# Editing a minibinder against an ApeI dehydratase-like protein

The target is an ApeI dehydratase-like domain-containing protein from Alteromonadales.

Target sequence: MPSLNNVTPEVAVLSQTETSVSLALTIAADLDYFRGHFPDAPILAGVVQLDWAVKYAQQYLGFGKLVQDLEVLKFQVVTTPDMTVNLTLERNAKGKCLFSYQSEKGQHASGRIVFCD

Starting binder: QTYRITFENVKSPRENAGLIFAFVYLVEKGLDSESARATAIKEGDDYVIAYVYFKENGKEIRQKVRADLKTFEAEELPN

Predicted structure:
């Protein structure tokens, strides 16, 4: 099993408020998630997109350490190497985190994360 | 299809990650349920063993899953 060392996208902050952030993520083709999988047509696993959403929600919007619930989780358009996708994260009125991955090809993944400490 | 899951009795971020991996693995394999709950029954250095509970055709199902924390891979285990 190869070691996963190169596991984060390039991140540019497009906008941020106290309750929301929009990030441009550049999905470099050399991420370790693409090594040895789907050699002719690599795709980014949904679990990776969710992991990044959790991490960045904690980093940019100060959400808690643990995920209690995932709600309305959807995986739709596949994410492939060398794409730039927009990740939007938002704290709603109930304190939950809404995430959405979007590109010119449509919505890649979305859901609502309930955090706790 | 959309999915909902509750992670029960989570004790640490590593355990939490393992439960998330186990659930998404089942979703990607075609989990046929709108809602689920999961709990960890063992946490090793690089893995979590989970039970994922969901309903299928009105029946409660329990699926044992081993989630590898280093590789983001998972596998179903016998109950």
């Amino acid at each position: 099993m190869p070691s996963l060392n190169n596991v984060t996208p390039e991140v540019a902050v497009l906008s941020q408020t106290e309750t929301s952030v929009s990030l441009a993520l550049t999905i470099a083709a050399d991420l370790d998630y693409f090594r040895g999988h789907f050699p002719d047509a690599p795709i980014l696993a949904g679990v990776v997109q969710l992991d990044w959403a959790v991490k960045y929600a904690q980093q940019y919007l100060g959400f808690g350490k643990l995920v209690q619930d995932l709600e309305v989780l959807k995986f739709q358009v596949v994410t492939t190497p060398d794409m730039t996708v927009n990740l939007t994260l938002e704290r709603n009125a109930k304190g939950k985190c809404l995430f959405s991955y979007q590109s010119e090809k449509g919505q890649h993944a979305s859901g609502r994360i309930v955090f706790c400490d | 299809q959309t999915y909902r899951i509750t992670f029960e009795n989570v004790k640490s971020p590593r355990e939490n990650a393992g439960l998330i991996f186990a659930f998404v693995y089942l979703v990607e394999k075609g989990l046929d349920s709108e809602s689920a709950r999961a709990t960890a029954i063992k946490e090793g250095d690089d893995y979590v063993i989970a039970y994922v509970y969901f309903k299928e055709n009105g029946k409660e199902i329990r699926q044992k899953v081993r989630a590898d924390l280093k590789t983001f891979e998972a596998e179903e285990l016998p109950n």

Every structure and every effect on binding described here comes from computation, not from an experiment.

## Round 1: F7V and F23W

Binder Phe7, on the first strand, rests against target Val67 and Leu70 and shares a backbone hydrogen bond with Gln68. Binder Phe23, on the first helix, only grazes target Leu70 and Leu73.

If we introduce F7V and F23W, predicted binding becomes far looser, so the starting design remains our baseline, the best design so far. The edited binder has no reliable placement on the target. Valine may leave a hollow, or tryptophan may crowd the helix face, but we cannot separate the two.

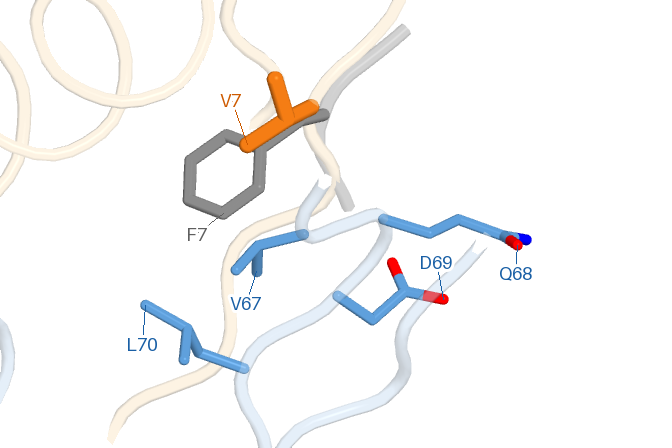
F7V beside target Val67, Gln68, Asp69 and Leu70, with the old side chain gray, the new one orange and target residues blue. Only one of the repeated predictions is pictured each time, with dashes for its possible hydrogen bonds; only those that persist from model to model count as bonds in the text.

## Round 2: N16S, E34D and E76I

Binder Asn16, on the first helix, touches target Leu66 and Val67 and hydrogen-bonds to the Val67 backbone. Binder Glu34 and Glu76 make no lasting contact with the target.

With N16S, E34D and E76I, predicted binding improves over the baseline, and all three carry forward. Binder Ser16 keeps the hydrogen bond but sheds the packing, while Asp34 and Ile76 stay off the target. Serine may make the same bond with less crowding, though the other edits could also contribute.

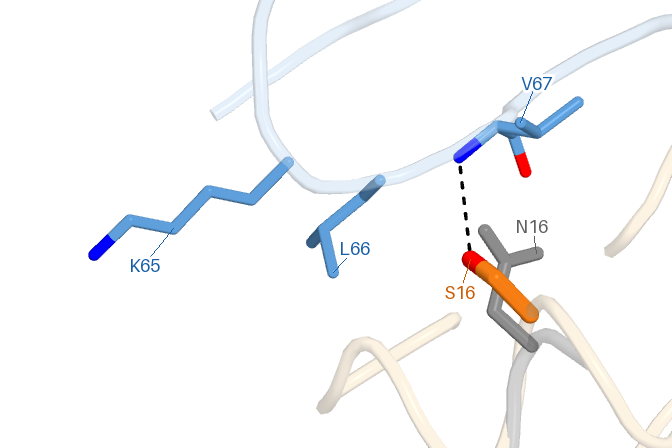
N16S beside target Lys65, Leu66 and Val67.

## Round 3: I5V

Binder Ile5, on the first strand, pairs backbone to backbone with target Leu70 and also leans against it. Valine is the same kind of branched side chain, one carbon smaller.

I5V is expected to improve binding, and it joins the baseline. Binder Val5 keeps both interactions, so the contacts alone do not explain the gain. Perhaps the smaller side chain lets the paired strands settle together more comfortably.

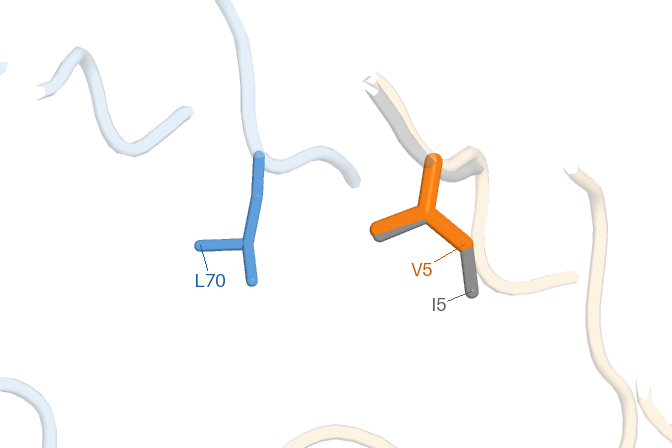
I5V beside target Leu70.

## Round 4: S16D, V24W and T71W

Binder Ser16 bonds to the backbone of target Val67. Farther along the helix, binder Val24 sits against target Val47 and Phe75, and in a loop, binder Thr71 touches target Met1.

The binder carrying S16D, V24W and T71W falls far below the baseline in predicted binding and is set aside. No trustworthy bound arrangement emerges. Charged aspartate cannot donate a hydrogen bond as serine can, and either tryptophan might be too bulky for its site.

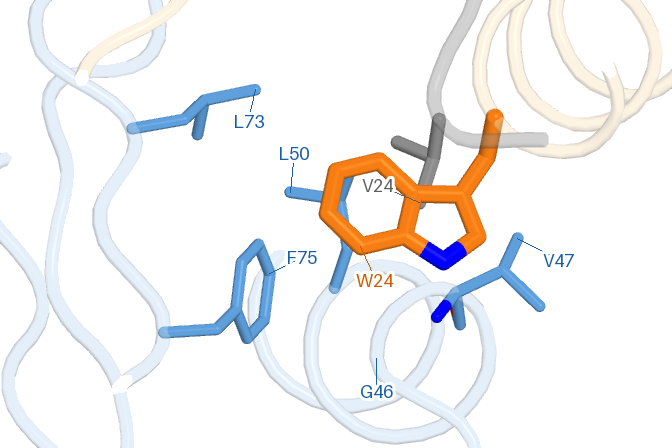
V24W beside target Gly46, Val47, Leu50, Leu73 and Phe75.

## Round 5: Q1S, S16K and E73Y

Binder Gln1 brushes target Leu73 and Lys74, binder Ser16 holds the backbone of target Val67, and binder Glu73 lies against target Met1.

Applied together, Q1S, S16K and E73Y yield a far looser binder in the prediction, and the baseline stands. The complex is too uncertain to read contacts from. A long, charged lysine in place of a compact serine is a plausible cause, but it is not tested alone.

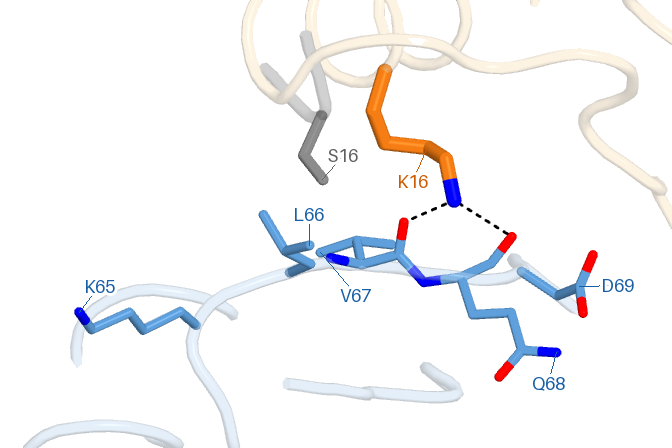
S16K beside the target stretch from Lys65 to Asp69.

## Round 6: L31M

Binder Leu31 lies in a loop and has no stable contact with the target. Methionine replaces its branched hydrophobic side chain with a more flexible one.

For L31M, the computed verdict is essentially no change from the baseline, so leucine stays. Binder Met31 does not engage the target either, which probably explains the indifference. Elsewhere, binder Tyr3 stops packing against target Leu73, at no evident cost.

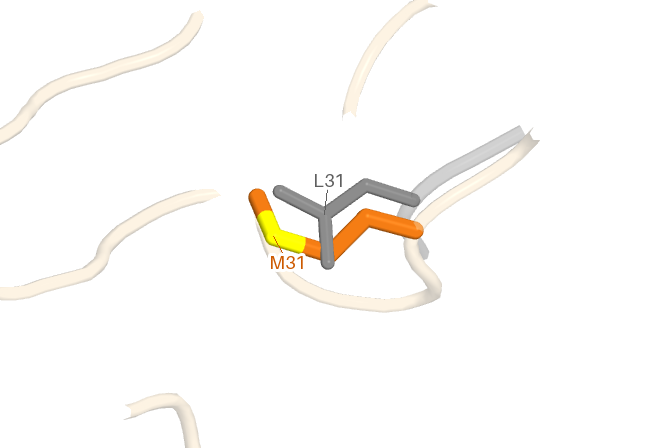
L31M, with no target residue near enough to be drawn.

## Round 7: V5L and S16N

Binder Val5 pairs with and rests on target Leu70, while binder Ser16 bonds to the backbone of target Val67.

If we introduce V5L and S16N, we see much looser predicted binding, and neither is kept. Binder Leu5 retains the same contacts, and Asn16 adds packing against target Leu66 and Val67, but binder Phe72 loses touch with target Val47. The larger side chains may nudge the binder out of position, at a cost elsewhere in the interface.

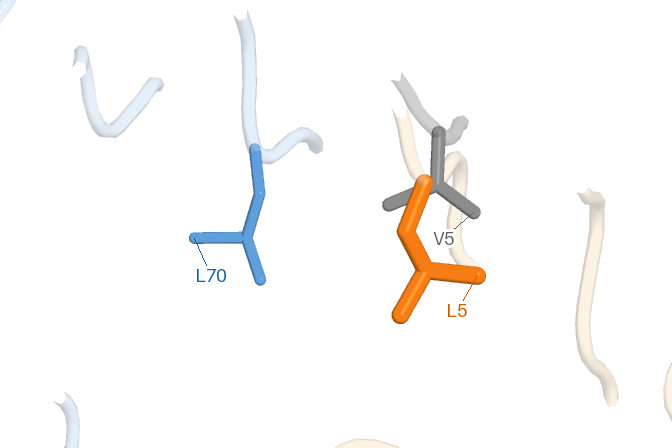
V5L beside target Leu70.

## Round 8: E73S

Binder Glu73, on the fifth strand, touches target Met1. Serine shortens the side chain and removes its charge.

With E73S, modelled binding holds about steady, and the baseline keeps glutamate. The contact with target Met1 disappears, while binder Pro13 meets target Lys65 and binder Glu28 gains a hydrogen bond to the backbone of target Val47. Either these shifts balance out, or touching the very end of the target chain is worth little.

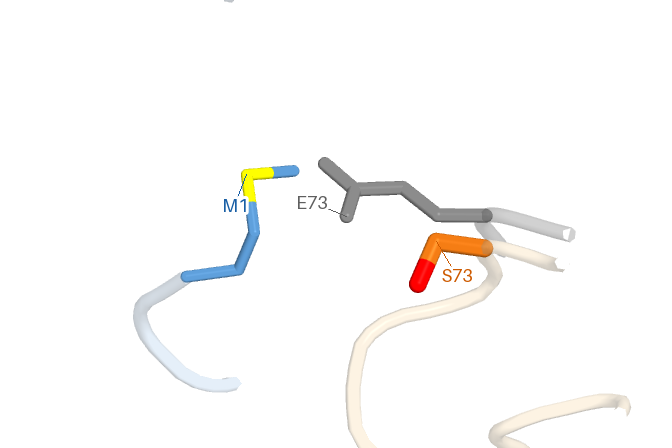
E73S beside target Met1.

## Round 9: R4Y

Binder Arg4, on the first strand, lies along target Glu71 and forms a salt bridge with it.

R4Y is expected to leave binding about as it is, and is not adopted. Binder Tyr4 gives up the salt bridge but rests against target Glu71 and Val72. Binder Ser16 also picks up target Leu66, while binder Tyr3 loses its packing against target Leu73. The broad aromatic ring may compensate for the missing charge pair.

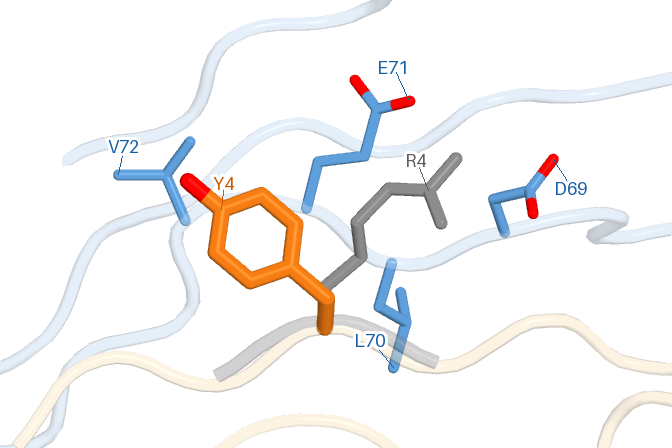
R4Y beside target Asp69, Leu70, Glu71 and Val72.

## Round 10: V10W and V24M

Binder Val10, in the loop before the first helix, touches target Leu66. Binder Val24 meets target Val47 and Phe75.

The binder carrying V10W and V24M greatly underperforms the baseline in computed binding, and both edits are dropped. Yet each touches more: binder Trp10 adds target Gln68 and Cys116, and binder Met24 adds target Gly46 and Leu50. More contact need not mean a better fit, and one or both side chains may be too large to sit without strain.

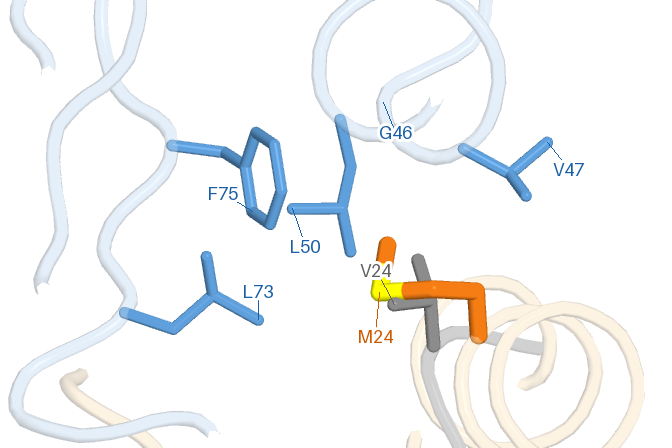
V24M beside target Gly46, Val47, Leu50, Leu73 and Phe75.

## Round 11: R4V, I20L and F21V

Binder Arg4 pairs with target Glu71. On the helix, binder Ile20 nestles among target Leu50, Val67 and Leu70, and binder Phe21 covers target Val47.

R4V, I20L and F21V together yield a binder predicted to be far looser, so the baseline is unchanged. The salt bridge is gone, and binder Leu20 misses target Val67, though binder Val21 still reaches target Val47. Binder Tyr3, Phe7 and Phe72 also lose some packing. Reshaping the helix face may unsettle the wider interface, but no single edit can be blamed.

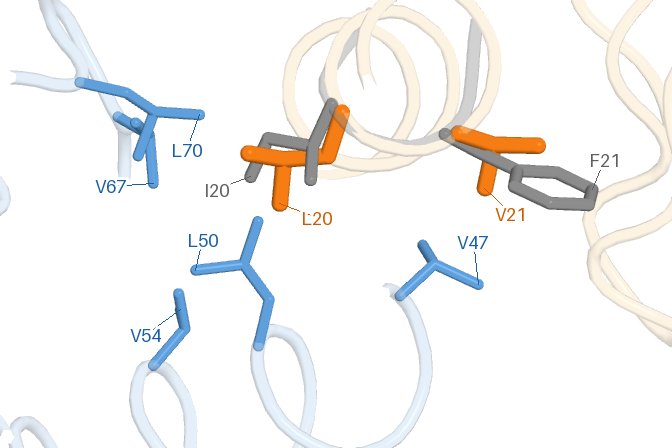
I20L and F21V beside target Val47, Leu50, Val54, Val67 and Leu70.

## Round 12: A17R and T71L

Binder Ala17, on the first helix, has no persistent target contact. Binder Thr71 rests against target Met1.

For A17R and T71L, the prediction is an improvement on the baseline, and both carry forward. Binder Arg17 forms a salt bridge with target Asp51, binder Leu71 skims target Met1 through Leu4, and binder Ser16 now touches target Leu66. Arginine reaching an acidic partner that alanine cannot is an appealing explanation, although the leucine may share the credit.

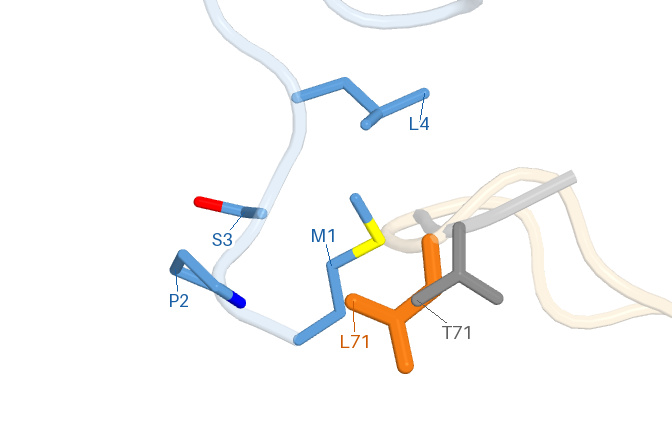
T71L beside target Met1, Pro2, Ser3 and Leu4.

## Round 13: F23L, E28W and L71I

Binder Glu28, on the first helix, hydrogen-bonds to the backbone of target Gly46 and Val47. Binder Phe23 lightly brushes target Leu70 and Leu73, as binder Leu71 does the target's N-terminus.

If we introduce F23L, E28W and L71I, predicted binding loosens sharply, and none is retained. Binder Trp28 loses the backbone bonds and merely grazes target Phe38. Binder Leu23 makes only glancing contact, Ile71 meets target Met1, and binder Ile20 and Val24 lose some packing. Removing the glutamate may release a polar anchor for the helix.

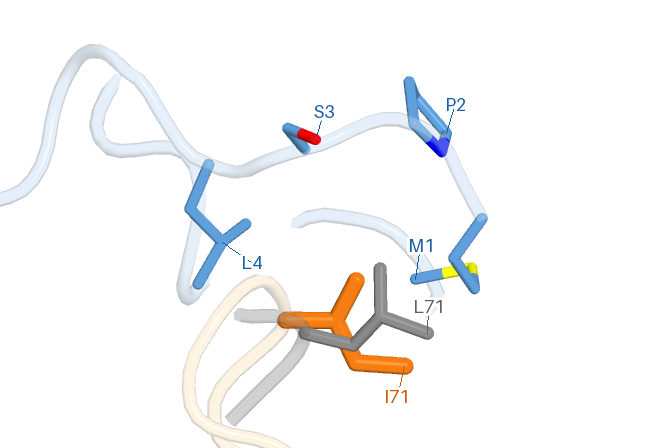
L71I beside target Met1, Pro2, Ser3 and Leu4.

## Round 14: L71I

Here one of the previous edits appears alone. Binder Leu71 makes only faint contact with target Met1 through Leu4.

With L71I, computed binding stays roughly level with the baseline, which keeps leucine. Binder Ile71 settles against target Met1 without apparent benefit. This suggests that the drop in round 13 comes from F23L, E28W or the combination of edits.

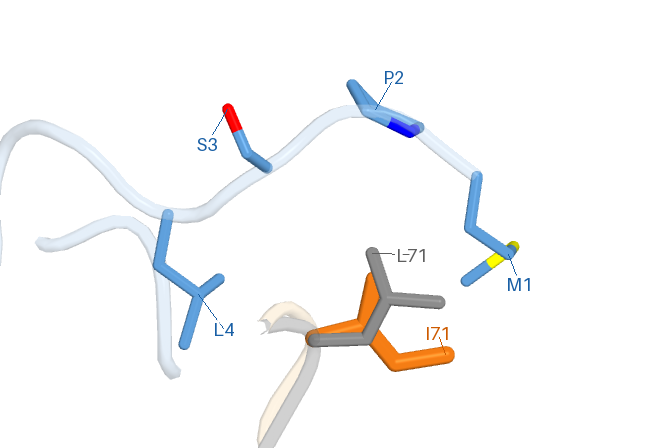
L71I beside the target stretch from Met1 to Leu4.

## Round 15: Y3W, F7W and S16T

Binder Tyr3 pairs with the backbone of target Val72 and Leu73 and leans on the latter. Binder Phe7 lies against target Val67, Gln68 and Leu70, while binder Ser16 touches target Leu66 and bonds to Val67.

Y3W, F7W and S16T are expected to weaken binding greatly, and are discarded. The hydrogen bonds survive, but the packing shifts. Binder Trp3 no longer packs against target Leu73, and binder Trp7 and Ile20 lose target Val67, which binder Thr16 now leans on instead of target Leu66. The added bulk probably spoils a close fit.

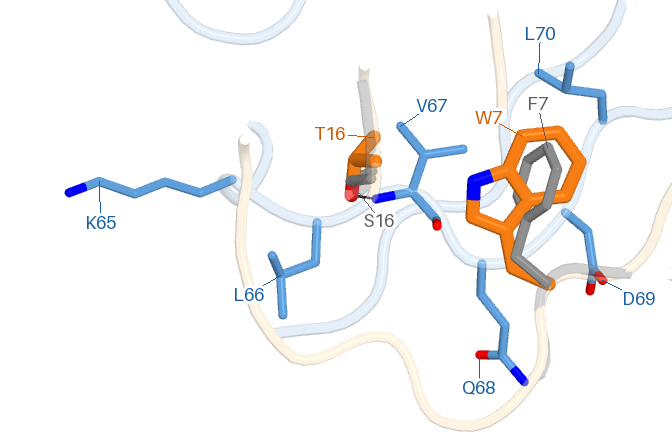
F7W and S16T beside the target stretch from Lys65 to Leu70.

## Round 16: V5I, S16N and R17A

These edits restore three starting residues. In the baseline, binder Val5 pairs with target Leu70, binder Ser16 engages target Leu66 and Val67, and binder Arg17 bridges to target Asp51.

The binder carrying V5I, S16N and R17A trails far behind the baseline in predicted binding and is not kept. The salt bridge vanishes, binder Phe7 stops packing against target Gln68, and binder Phe72 leaves target Asp51. Binder Ile5 and Asn16 recover their original contacts. The result supports the value of the three baseline residues as a group.

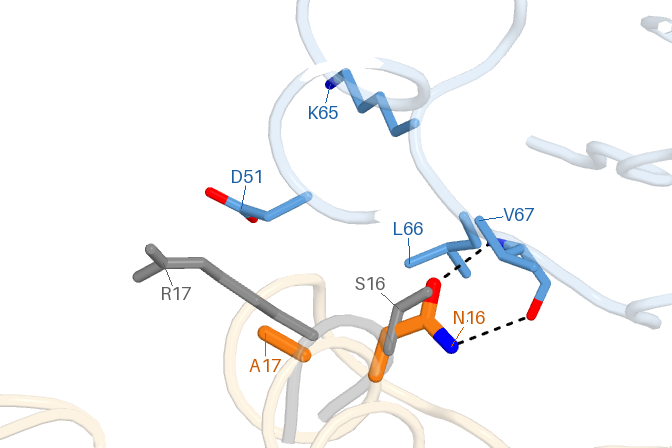
S16N and R17A beside target Asp51, Lys65, Leu66 and Val67.

## Round 17: V5I and E28L

Binder Val5 sits against target Leu70, and binder Glu28 bonds to the backbone of target Gly46 and Val47.

Applied to this binder, V5I and E28L yield looser modelled binding, so the baseline stays. Binder Ile5 keeps the strand contacts, but Leu28, whose side chain cannot hydrogen-bond, has no stable hold on the target. Losing those bonds plausibly hurts, although round 3 suggests that isoleucine carries a cost of its own.

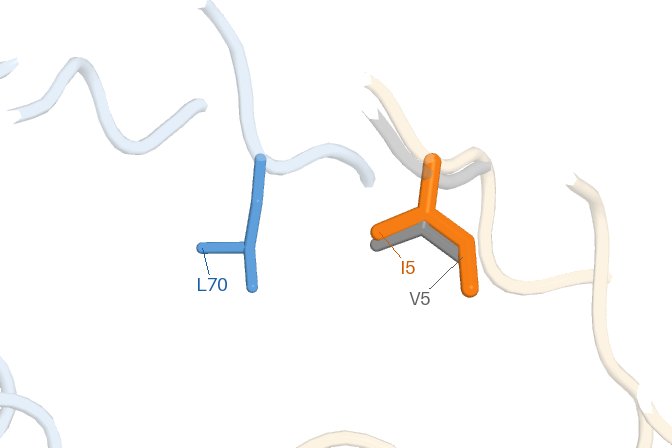
V5I beside target Leu70.

## The final design

The best design is the baseline set in round 12, carrying I5V, N16S, A17R, E34D, T71L and E76I. It is predicted to bind far better than the start, with a confidently modelled interface.

Final binder: QTYRVTFENVKSPRESRGLIFAFVYLVEKGLDSDSARATAIKEGDDYVIAYVYFKENGKEIRQKVRADLKLFEAEILPN

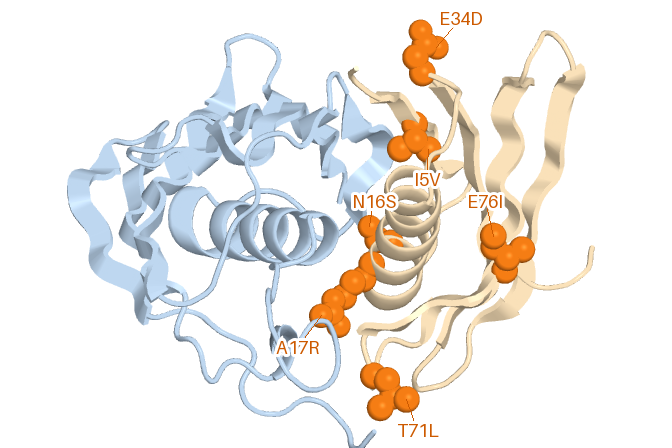
The whole final complex, with the target pale blue, the binder pale orange and side chains that differ from the start as orange spheres.

## What this target wants from a binder

The predictions favor a strand that pairs with the target's backbone between Gln68 and Leu73, using binder positions 3, 5 and 7. Compact valine is preferred to isoleucine at position 5, the only gain traced to a single edit. Binder Tyr3 and Phe7 supply aromatic packing, and every variant replacing either fares much worse, though always alongside other edits.

Beside that strand, the predictions favor a hydrophobic helix face, with binder Ile20, Phe21, Val24 and Val27 covering target Val47, Leu50, Val67, Leu70 and Phe75. Polar contacts flank it: a small serine at binder position 16 for the backbone of target Val67, arginine at 17 for target Asp51, and glutamate at 28 for the backbone of target Gly46 and Val47. Binder Phe72, never edited, adds a ring against target Leu4, Tyr33, Val47, Val48 and Asp51.

Binder positions 4, 31, 71 and 73 each accept a lone substitution with little predicted effect. What the predictions disfavor are combinations that enlarge binder positions 5, 7, 10, 16 or 24, reshape 20 and 21, or strip the polar side chain from 17 or 28. On this surface, a close fit with well-placed polar partners appears to count for more than extra bulk.